# Reading a minibinder interface on a Nicotiana F-box protein

Let's begin with a proline. It is the very last residue of our target chain, and it offers a partner both a nonpolar ring and exposed backbone oxygens. The target is F-box/LRR-repeat protein 23 from Nicotiana, or possibly one domain of it.

Here is the target: MLEELSLTHTDITIEGIEALGRSCPRLKSFELNSIYCKEDGKDDEALAIAKNLPTLHHLRLIGNSMTKEGLQAILDGCPNLVSLDLRLCYDLTLLIALISGRFSRQIKHVKNPFDSLEGFKYAFAYAYP

And here is our starting minibinder, 75 residues long: SSLLLDLSIKAAREQARRRLYLKRMELRAKGITIEEDVTYDFGVDESGDIVVSSWTAELRDENGNLLASKSRKLL

Folding the sequences together gives this model.
Amino acid sequence: MLEELSLTHTDITIEGIEALGRSCPRLKSFELNSIYCKEDGKDDEALAIAKNLPTLHHLRLIGNSMTKEGLQAILDGCPNLVSLDLRLCYDLTLLIALISGRFSRQIKHVKNPFDSLEGFKYAFAYAYP
Amino acid sequence: SSLLLDLSIKAAREQARRRLYLKRMELRAKGITIEEDVTYDFGVDESGDIVVSSWTAELRDENGNLLASKSRKLL
């Protein structure tokens, strides 16, 4: 049974996330890393994850365009999260205080929007010359 | 809270750079030399700290003609 899935620069649809939740009920680790920003539906992925992947322990969303609403939905919908990687999620910067307060209750390992991509396999794609 | 302001400026700058990347590539492919300029407005967040409230990024040619502009409100 699939427990880990990593997607980088992939156009997964909301229907794809829903299907993932149905097909992989033991999924514990999910990565959905984005190189380009979304202009519309910025929270759609976060909301779909929150609704369909409640069993996650590890979530990486490097470069995600979600707002605080999307993040709050994830925190509510994924109560088992142990680690959360929000590097380059710059739309969340004004929530540093909120992130700190809520994360300390549930999530032991958090990477914030400003943490370095050192060691990340696809760090080279995030230079934006 | 000067640390929070500095971080909000850095975040706004990185947002602008990332969101204009494809447009910079498009203009460069046309052989246009571009200059990018980012300006910031400031406001007060829920905690009373001063942060960037919006940014505007502009791409101009060597003659100063506006080629593209993008703005984002953060508060």

Every structure and every verdict on binding here comes from prediction, and none from measurement.

Our proline is Pro129. The binder's first helix runs past it, past the target loop from Ser34 to Glu39, and past the target's Tyr90 and Asp91. We take the variants in order, comparing each with the parent sequence, meaning the best design so far.

## The helix against Tyr36 and Tyr90

We start with L22K, in the binder's first helix, and it is predicted to be neutral. Leucine rests against the target's Tyr36, and so does lysine, whose methylene groups can presumably stand in for a hydrophobic side chain. The new charge finds no partner, and we keep the starting sequence.

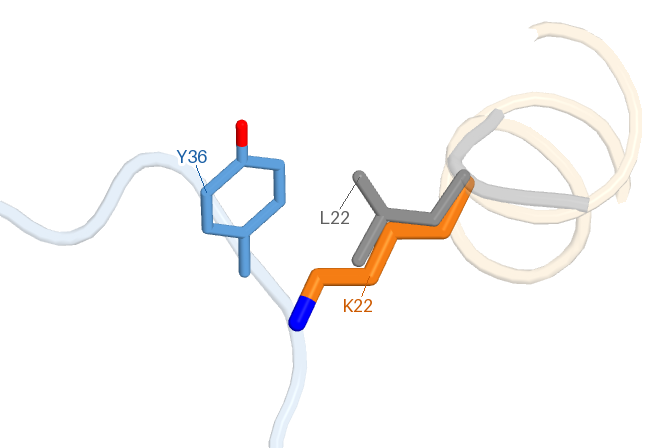
L22K beside the target's Tyr36, with the old side chain in gray, the new one in orange and target residues in blue. The close-ups each come from a single predicted structure, whose polar contacts are dashed; only those that persist from model to model count as bonds in the text.

Next, Q15F is predicted to bind worse. The binder's Gln15 lies against the target's Tyr90 and hydrogen bonds to its backbone and to Asp91. A phenyl ring cannot make those bonds, which may be why the variant has no reliable placement on the target. Gln15 stays.

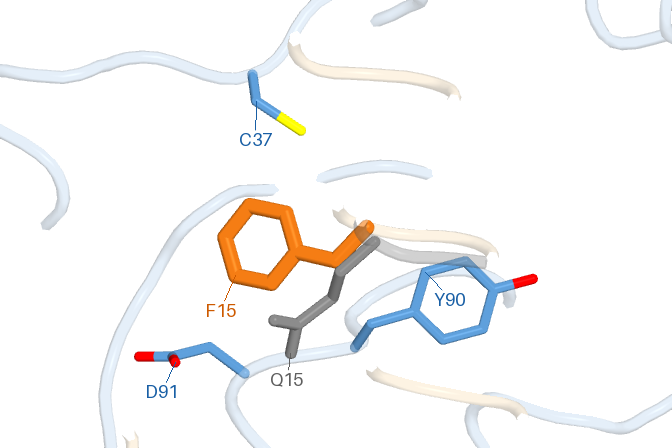
Q15F with the target's Cys37, Tyr90 and Asp91.

One position back, E14N is a predicted gain. Glutamate leans on the target's Tyr90; asparagine keeps that contact and adds a hydrogen bond to the backbone of Tyr126. An amide can donate to a carbonyl, as a carboxylate cannot, so this is a plausible source of the gain.

The binder also shifts. Its Ala11 meets Tyr90, its Arg17 moves from the backbone of Tyr128 to Pro129, and its Arg18 lets go of Tyr128. We carry E14N forward.

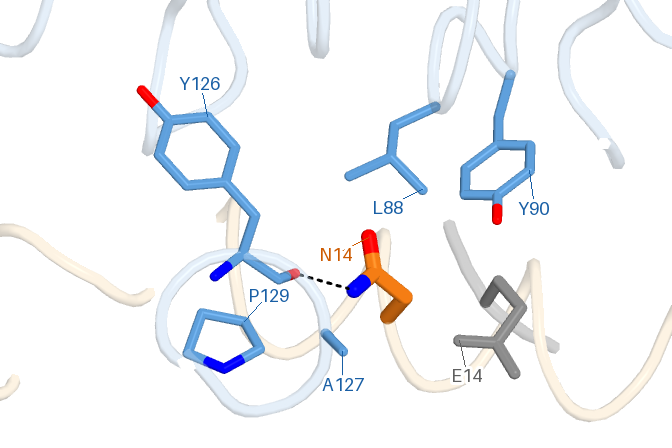
E14N among the target's Leu88, Tyr90, Tyr126, Ala127 and Pro129.

## The loop around Cys37

Now take R19K, which is a large predicted loss. The binder's Arg19 lies along the target's Cys37 and Glu39 and forms a salt bridge with the latter. Lysine keeps the charge, yet no dependable complex emerges. Charge alone seems insufficient, and arginine's reach or flat end may matter.

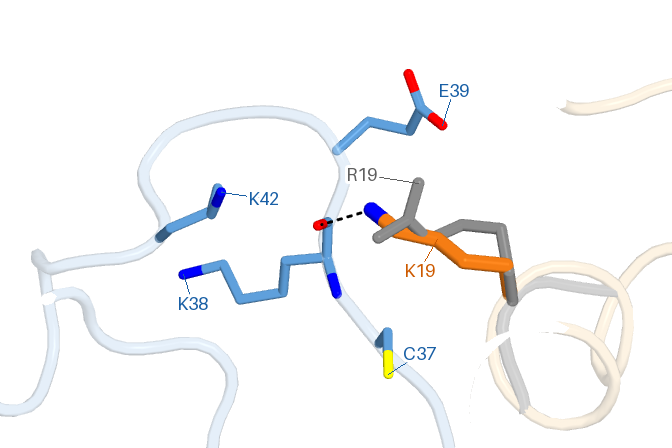
R19K with the target's Cys37, Lys38, Glu39 and Lys42.

Next door, R18I is predicted to be strongly deleterious. The binder's Arg18 nestles among the target's Ile35, Tyr36, Cys37, Gly63 and Pro129, and hydrogen bonds to the backbone at Ser34, Ile35, Gly63 and Leu88. Isoleucine is short, branched and has no side-chain donors, which probably explains why the binder finds no settled position.

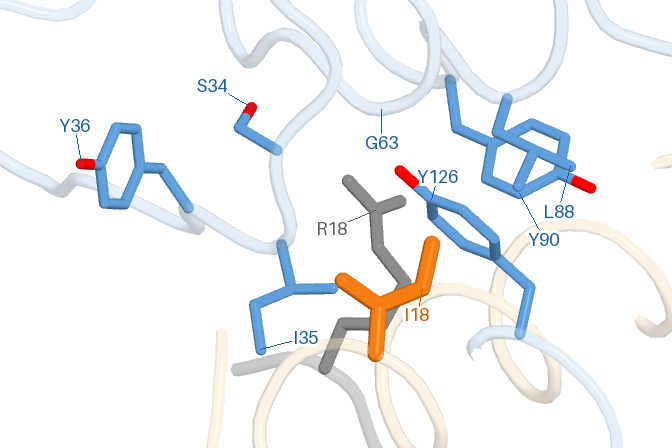
R18I with target residues including Ser34, Ile35, Gly63 and Leu88.

Back at position 19, R19E is predicted to bind far worse. Where arginine pairs with the target's Glu39, we would now have one acid facing another. Repulsion is a reasonable guess, though the modelled complex is too uncertain to show it, and lysine loses without any charge reversal.

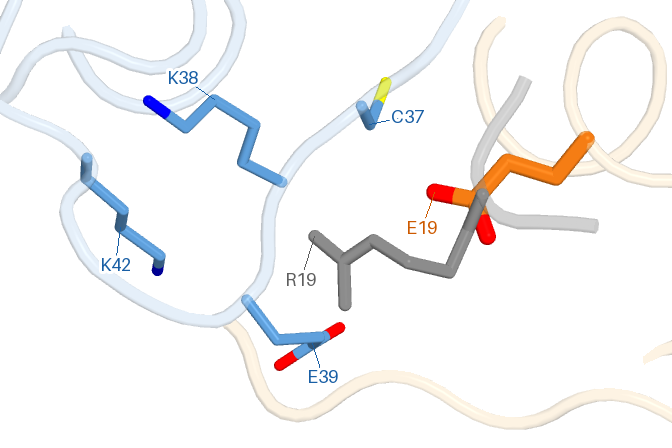
R19E beside the target's Cys37, Lys38, Glu39 and Lys42.

With R18F we get a large predicted loss and no trustworthy binding geometry. Phenylalanine is flat, like the end of arginine, but it cannot donate hydrogen bonds to the target backbone around Gly63 and Leu88. Together with isoleucine, it suggests that hydrophobic bulk cannot satisfy this pocket. Both arginines stay in the parent sequence.

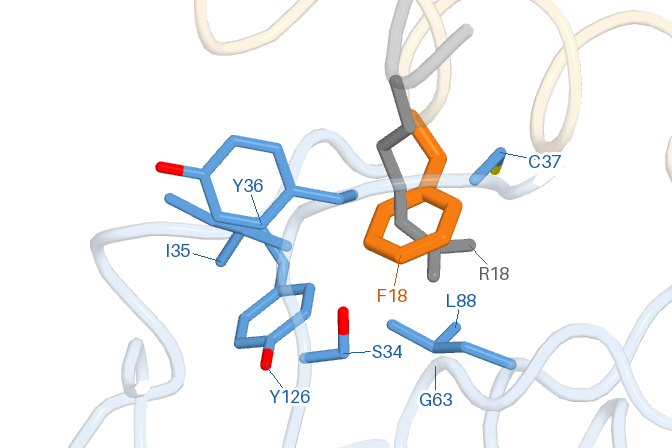
R18F with target residues including Ile35, Tyr36, Cys37, Gly63 and Leu88.

## The target's tail, Tyr126 to Pro129

Further along the helix, R24F is predicted to be strongly deleterious. The binder's Arg24 hydrogen bonds to the backbone of Pro129, whereas phenylalanine only rests against that residue. The binder shifts and picks up contacts with the target's Phe114, Thr93 and Tyr128, but its Asn14 and Arg17 lose their bonds to the tail. Arg24 may therefore help hold the whole helix in register.

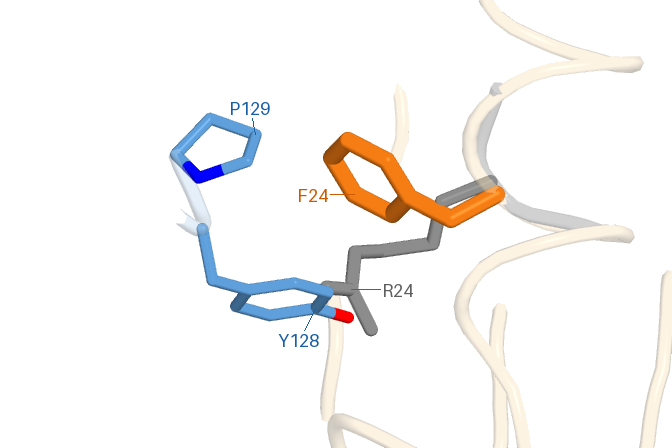
R24F near the target's Tyr128 and Pro129, with the old binder laid onto the new pose.

The replacement N14V is predicted to bind far worse. Valine cannot reproduce asparagine's hydrogen bond to the target's Tyr126, and its branching close to the backbone suits helices poorly. Either could contribute, but the placement is too doubtful for us to read new contacts. We keep Asn14.

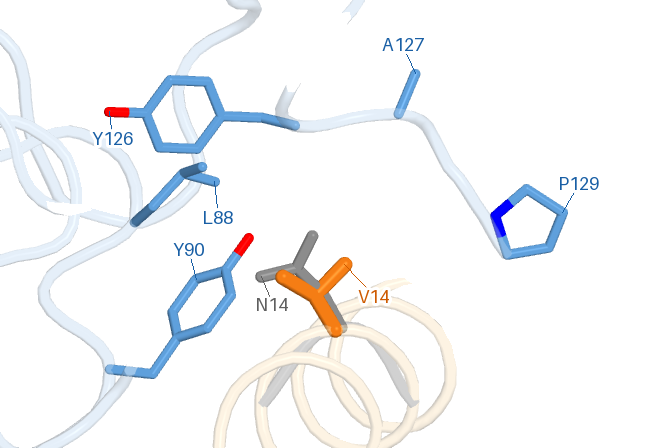
N14V among the target's Leu88, Tyr90, Tyr126, Ala127 and Pro129.

## The flanks, by Tyr36 and Phe114

We return to L22K, now with Asn14 in place, and it is predicted to be beneficial. Lysine preserves leucine's contact with the target's Tyr36 and also reaches the target's Asp11 to form a salt bridge. Meanwhile the binder's Gln15 gains contact with Cys37, and its Arg18 loses touch with Tyr36.

Notice that the same replacement is neutral in the starting design. Perhaps the shift that accompanies E14N brings Asp11 within reach. The parent sequence becomes E14N/L22K.

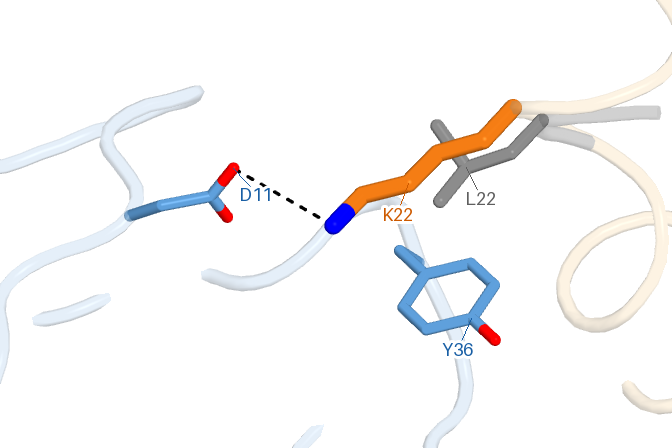
L22K with the target's Asp11 and Tyr36.

Toward the start of the helix, A11K gives a large predicted loss. The binder's Ala11 sets its methyl group against the target's Tyr90. With lysine there is no convincing docked arrangement, so I would infer that a long, charged side chain is hard to accommodate here.

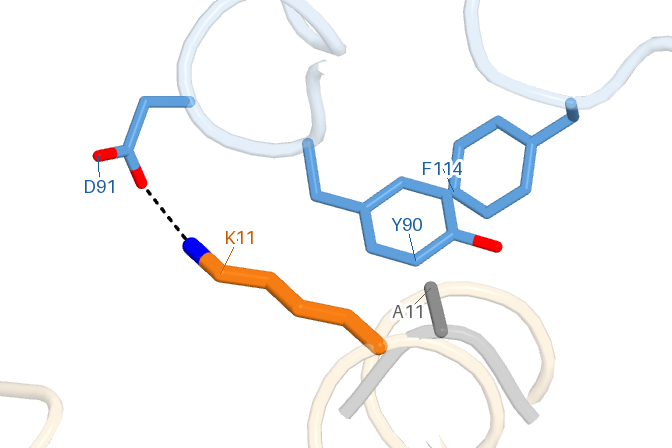
A11K with the target's Tyr90, Asp91 and Phe114.

Then comes K22M, predicted to bind far worse. Methionine still touches the target's Tyr36, but the salt bridge to Asp11 goes, as does the bond between the backbones of the binder's Arg18 and the target's Cys37. Both methionine and leucine trail lysine in this background, which points to the value of a charged tip.

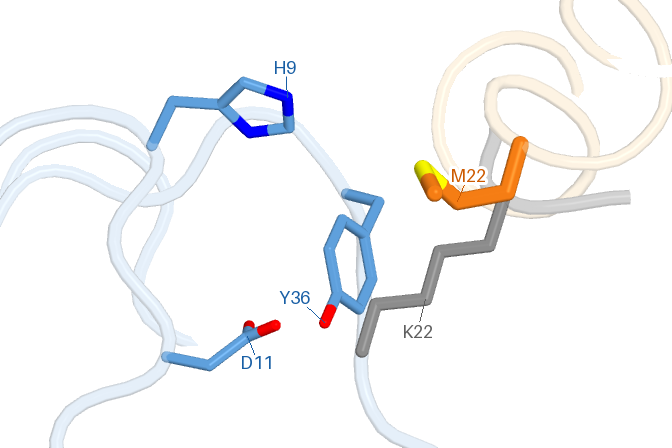
K22M with the target's His9, Asp11 and Tyr36.

The variant A11L is predicted to be strongly deleterious. Leucine might seem a natural way to extend alanine's contact with the target's Tyr90, yet the binder can no longer be placed with any assurance. Since a charged and a nonpolar replacement both lose, size is the likeliest problem. Ala11 stays.

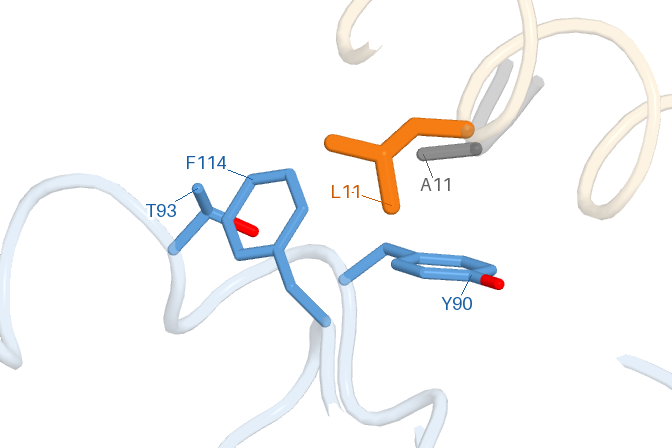
A11L with the target's Tyr90, Thr93 and Phe114.

## Between the tail and the Cys37 loop

We revisit R24F, this time on E14N/L22K, and see a large predicted loss. Arginine's bond to the target's Pro129 disappears, and phenylalanine finds no lasting partner. The binder shifts, gaining a salt bridge from its Arg19 to Asp91 but again parting Ala11 from Tyr90 and Asn14 from Tyr126. That repetition supports a positioning role for Arg24.

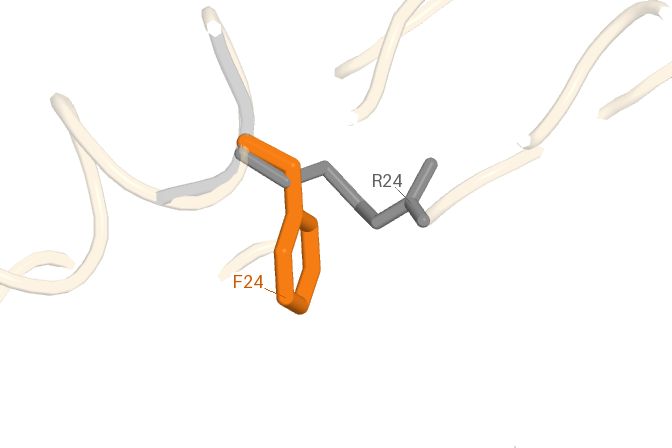
R24F with the old binder laid onto the new pose and no target residue close enough to be drawn.

In the middle of the helix, R19Y is predicted to bind better. In the current parent sequence, Arg19 hydrogen bonds to the backbone of the target's Cys37 and Lys38 while lying against Cys37 and Glu39. Tyrosine covers the same residues, but hydrogen bonds to Lys42 and Asp91 instead. The binder's Tyr21 also gains contact with Tyr36 and Pro129, although Arg18 gives up its bonds to Ser34 and Ile35.

Why tyrosine, when lysine and glutamate lose? Like arginine, it combines a broad, flat group with far-reaching hydrogen bonding, and that may matter more than charge. We carry R19Y forward.

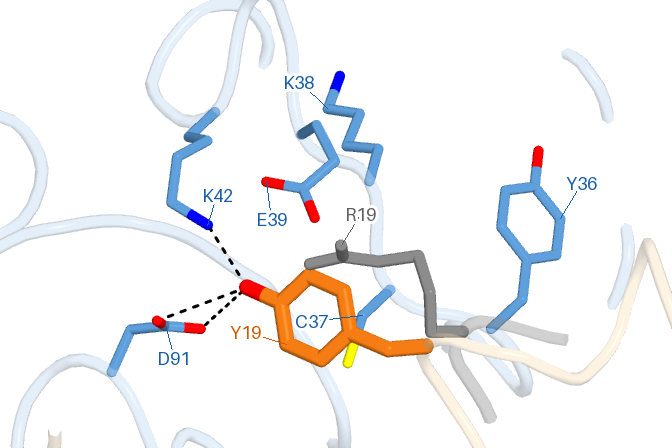
R19Y with the target's Tyr36, Cys37, Lys38, Glu39, Lys42 and Asp91.

On this parent sequence, N14I is a large predicted loss. Isoleucine retains asparagine's contact with the target's Tyr90 but lacks the bond to Tyr126, and the binder's Arg18 exchanges its bond to Leu88 for bonds to Ser34 and Ile35. Glutamate, valine and isoleucine all lack a side-chain donor, which may be why asparagine is favored over each.

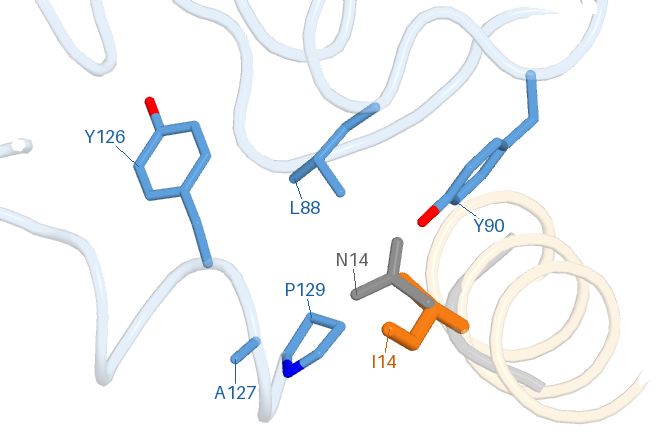
N14I among the target's Leu88, Tyr90, Tyr126, Ala127 and Pro129.

One turn along, R17F is predicted to bind far worse. The binder's Arg17 both touches Pro129 and hydrogen bonds to its backbone, while phenylalanine settles against the target's Tyr128. The binder's Arg18, Tyr21 and Arg24 lose their hold on Pro129 too, so Arg17 seems to keep the proline where its neighbors can reach it. We keep the arginine.

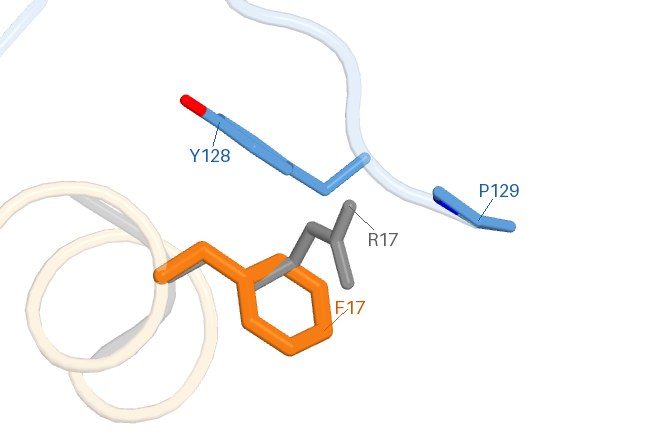
R17F with the target's Tyr128 and Pro129.

## The interface as a whole

The best design is E14N/R19Y/L22K. It is predicted to bind far better than the start, and its interface is modelled with confidence.

Here is its sequence: SSLLLDLSIKAARNQARRYLYKKRMELRAKGITIEEDVTYDFGVDESGDIVVSSWTAELRDENGNLLASKSRKLL

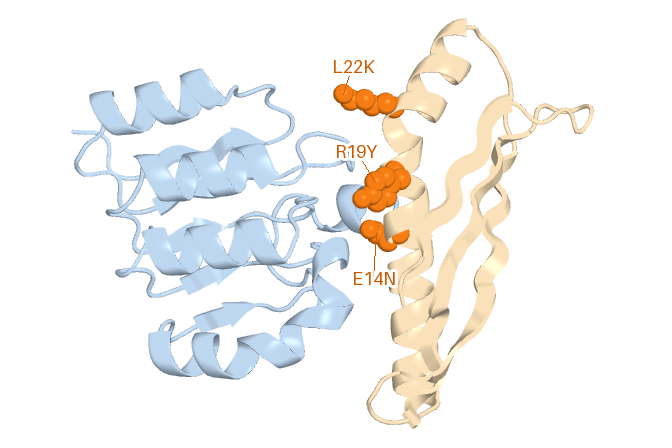
The final complex, with the target in pale blue, the binder in pale orange and the side chains that differ from the start as orange spheres.

So what does this target want? The predictions favor a helix that donates hydrogen bonds to exposed target backbone: asparagine at binder position 14 for Tyr126, arginine at 18 for Gly63 and Leu88, and arginines at 17 and 24 for Pro129. If the natural chain continues beyond that proline, this part of the site could look different.

Around that core, they favor a small residue at binder position 11 and glutamine at 15, both against Tyr90, and tyrosine at 19, reaching Lys42 and Asp91. Lysine is preferred at 22, beside Tyr36, once Asn14 is present, although its salt bridge to Asp11 is absent from the final model. The binder's Tyr21, Lys70, Arg72 and Leu75 also meet the target, but no variant tests them.

The predictions disfavor bulk at position 11, lysine or glutamate at 19, and the nonpolar replacements tried at 14, 15, 17, 18, 22 and 24. The only added ring that brings a predicted gain is one that can also form hydrogen bonds.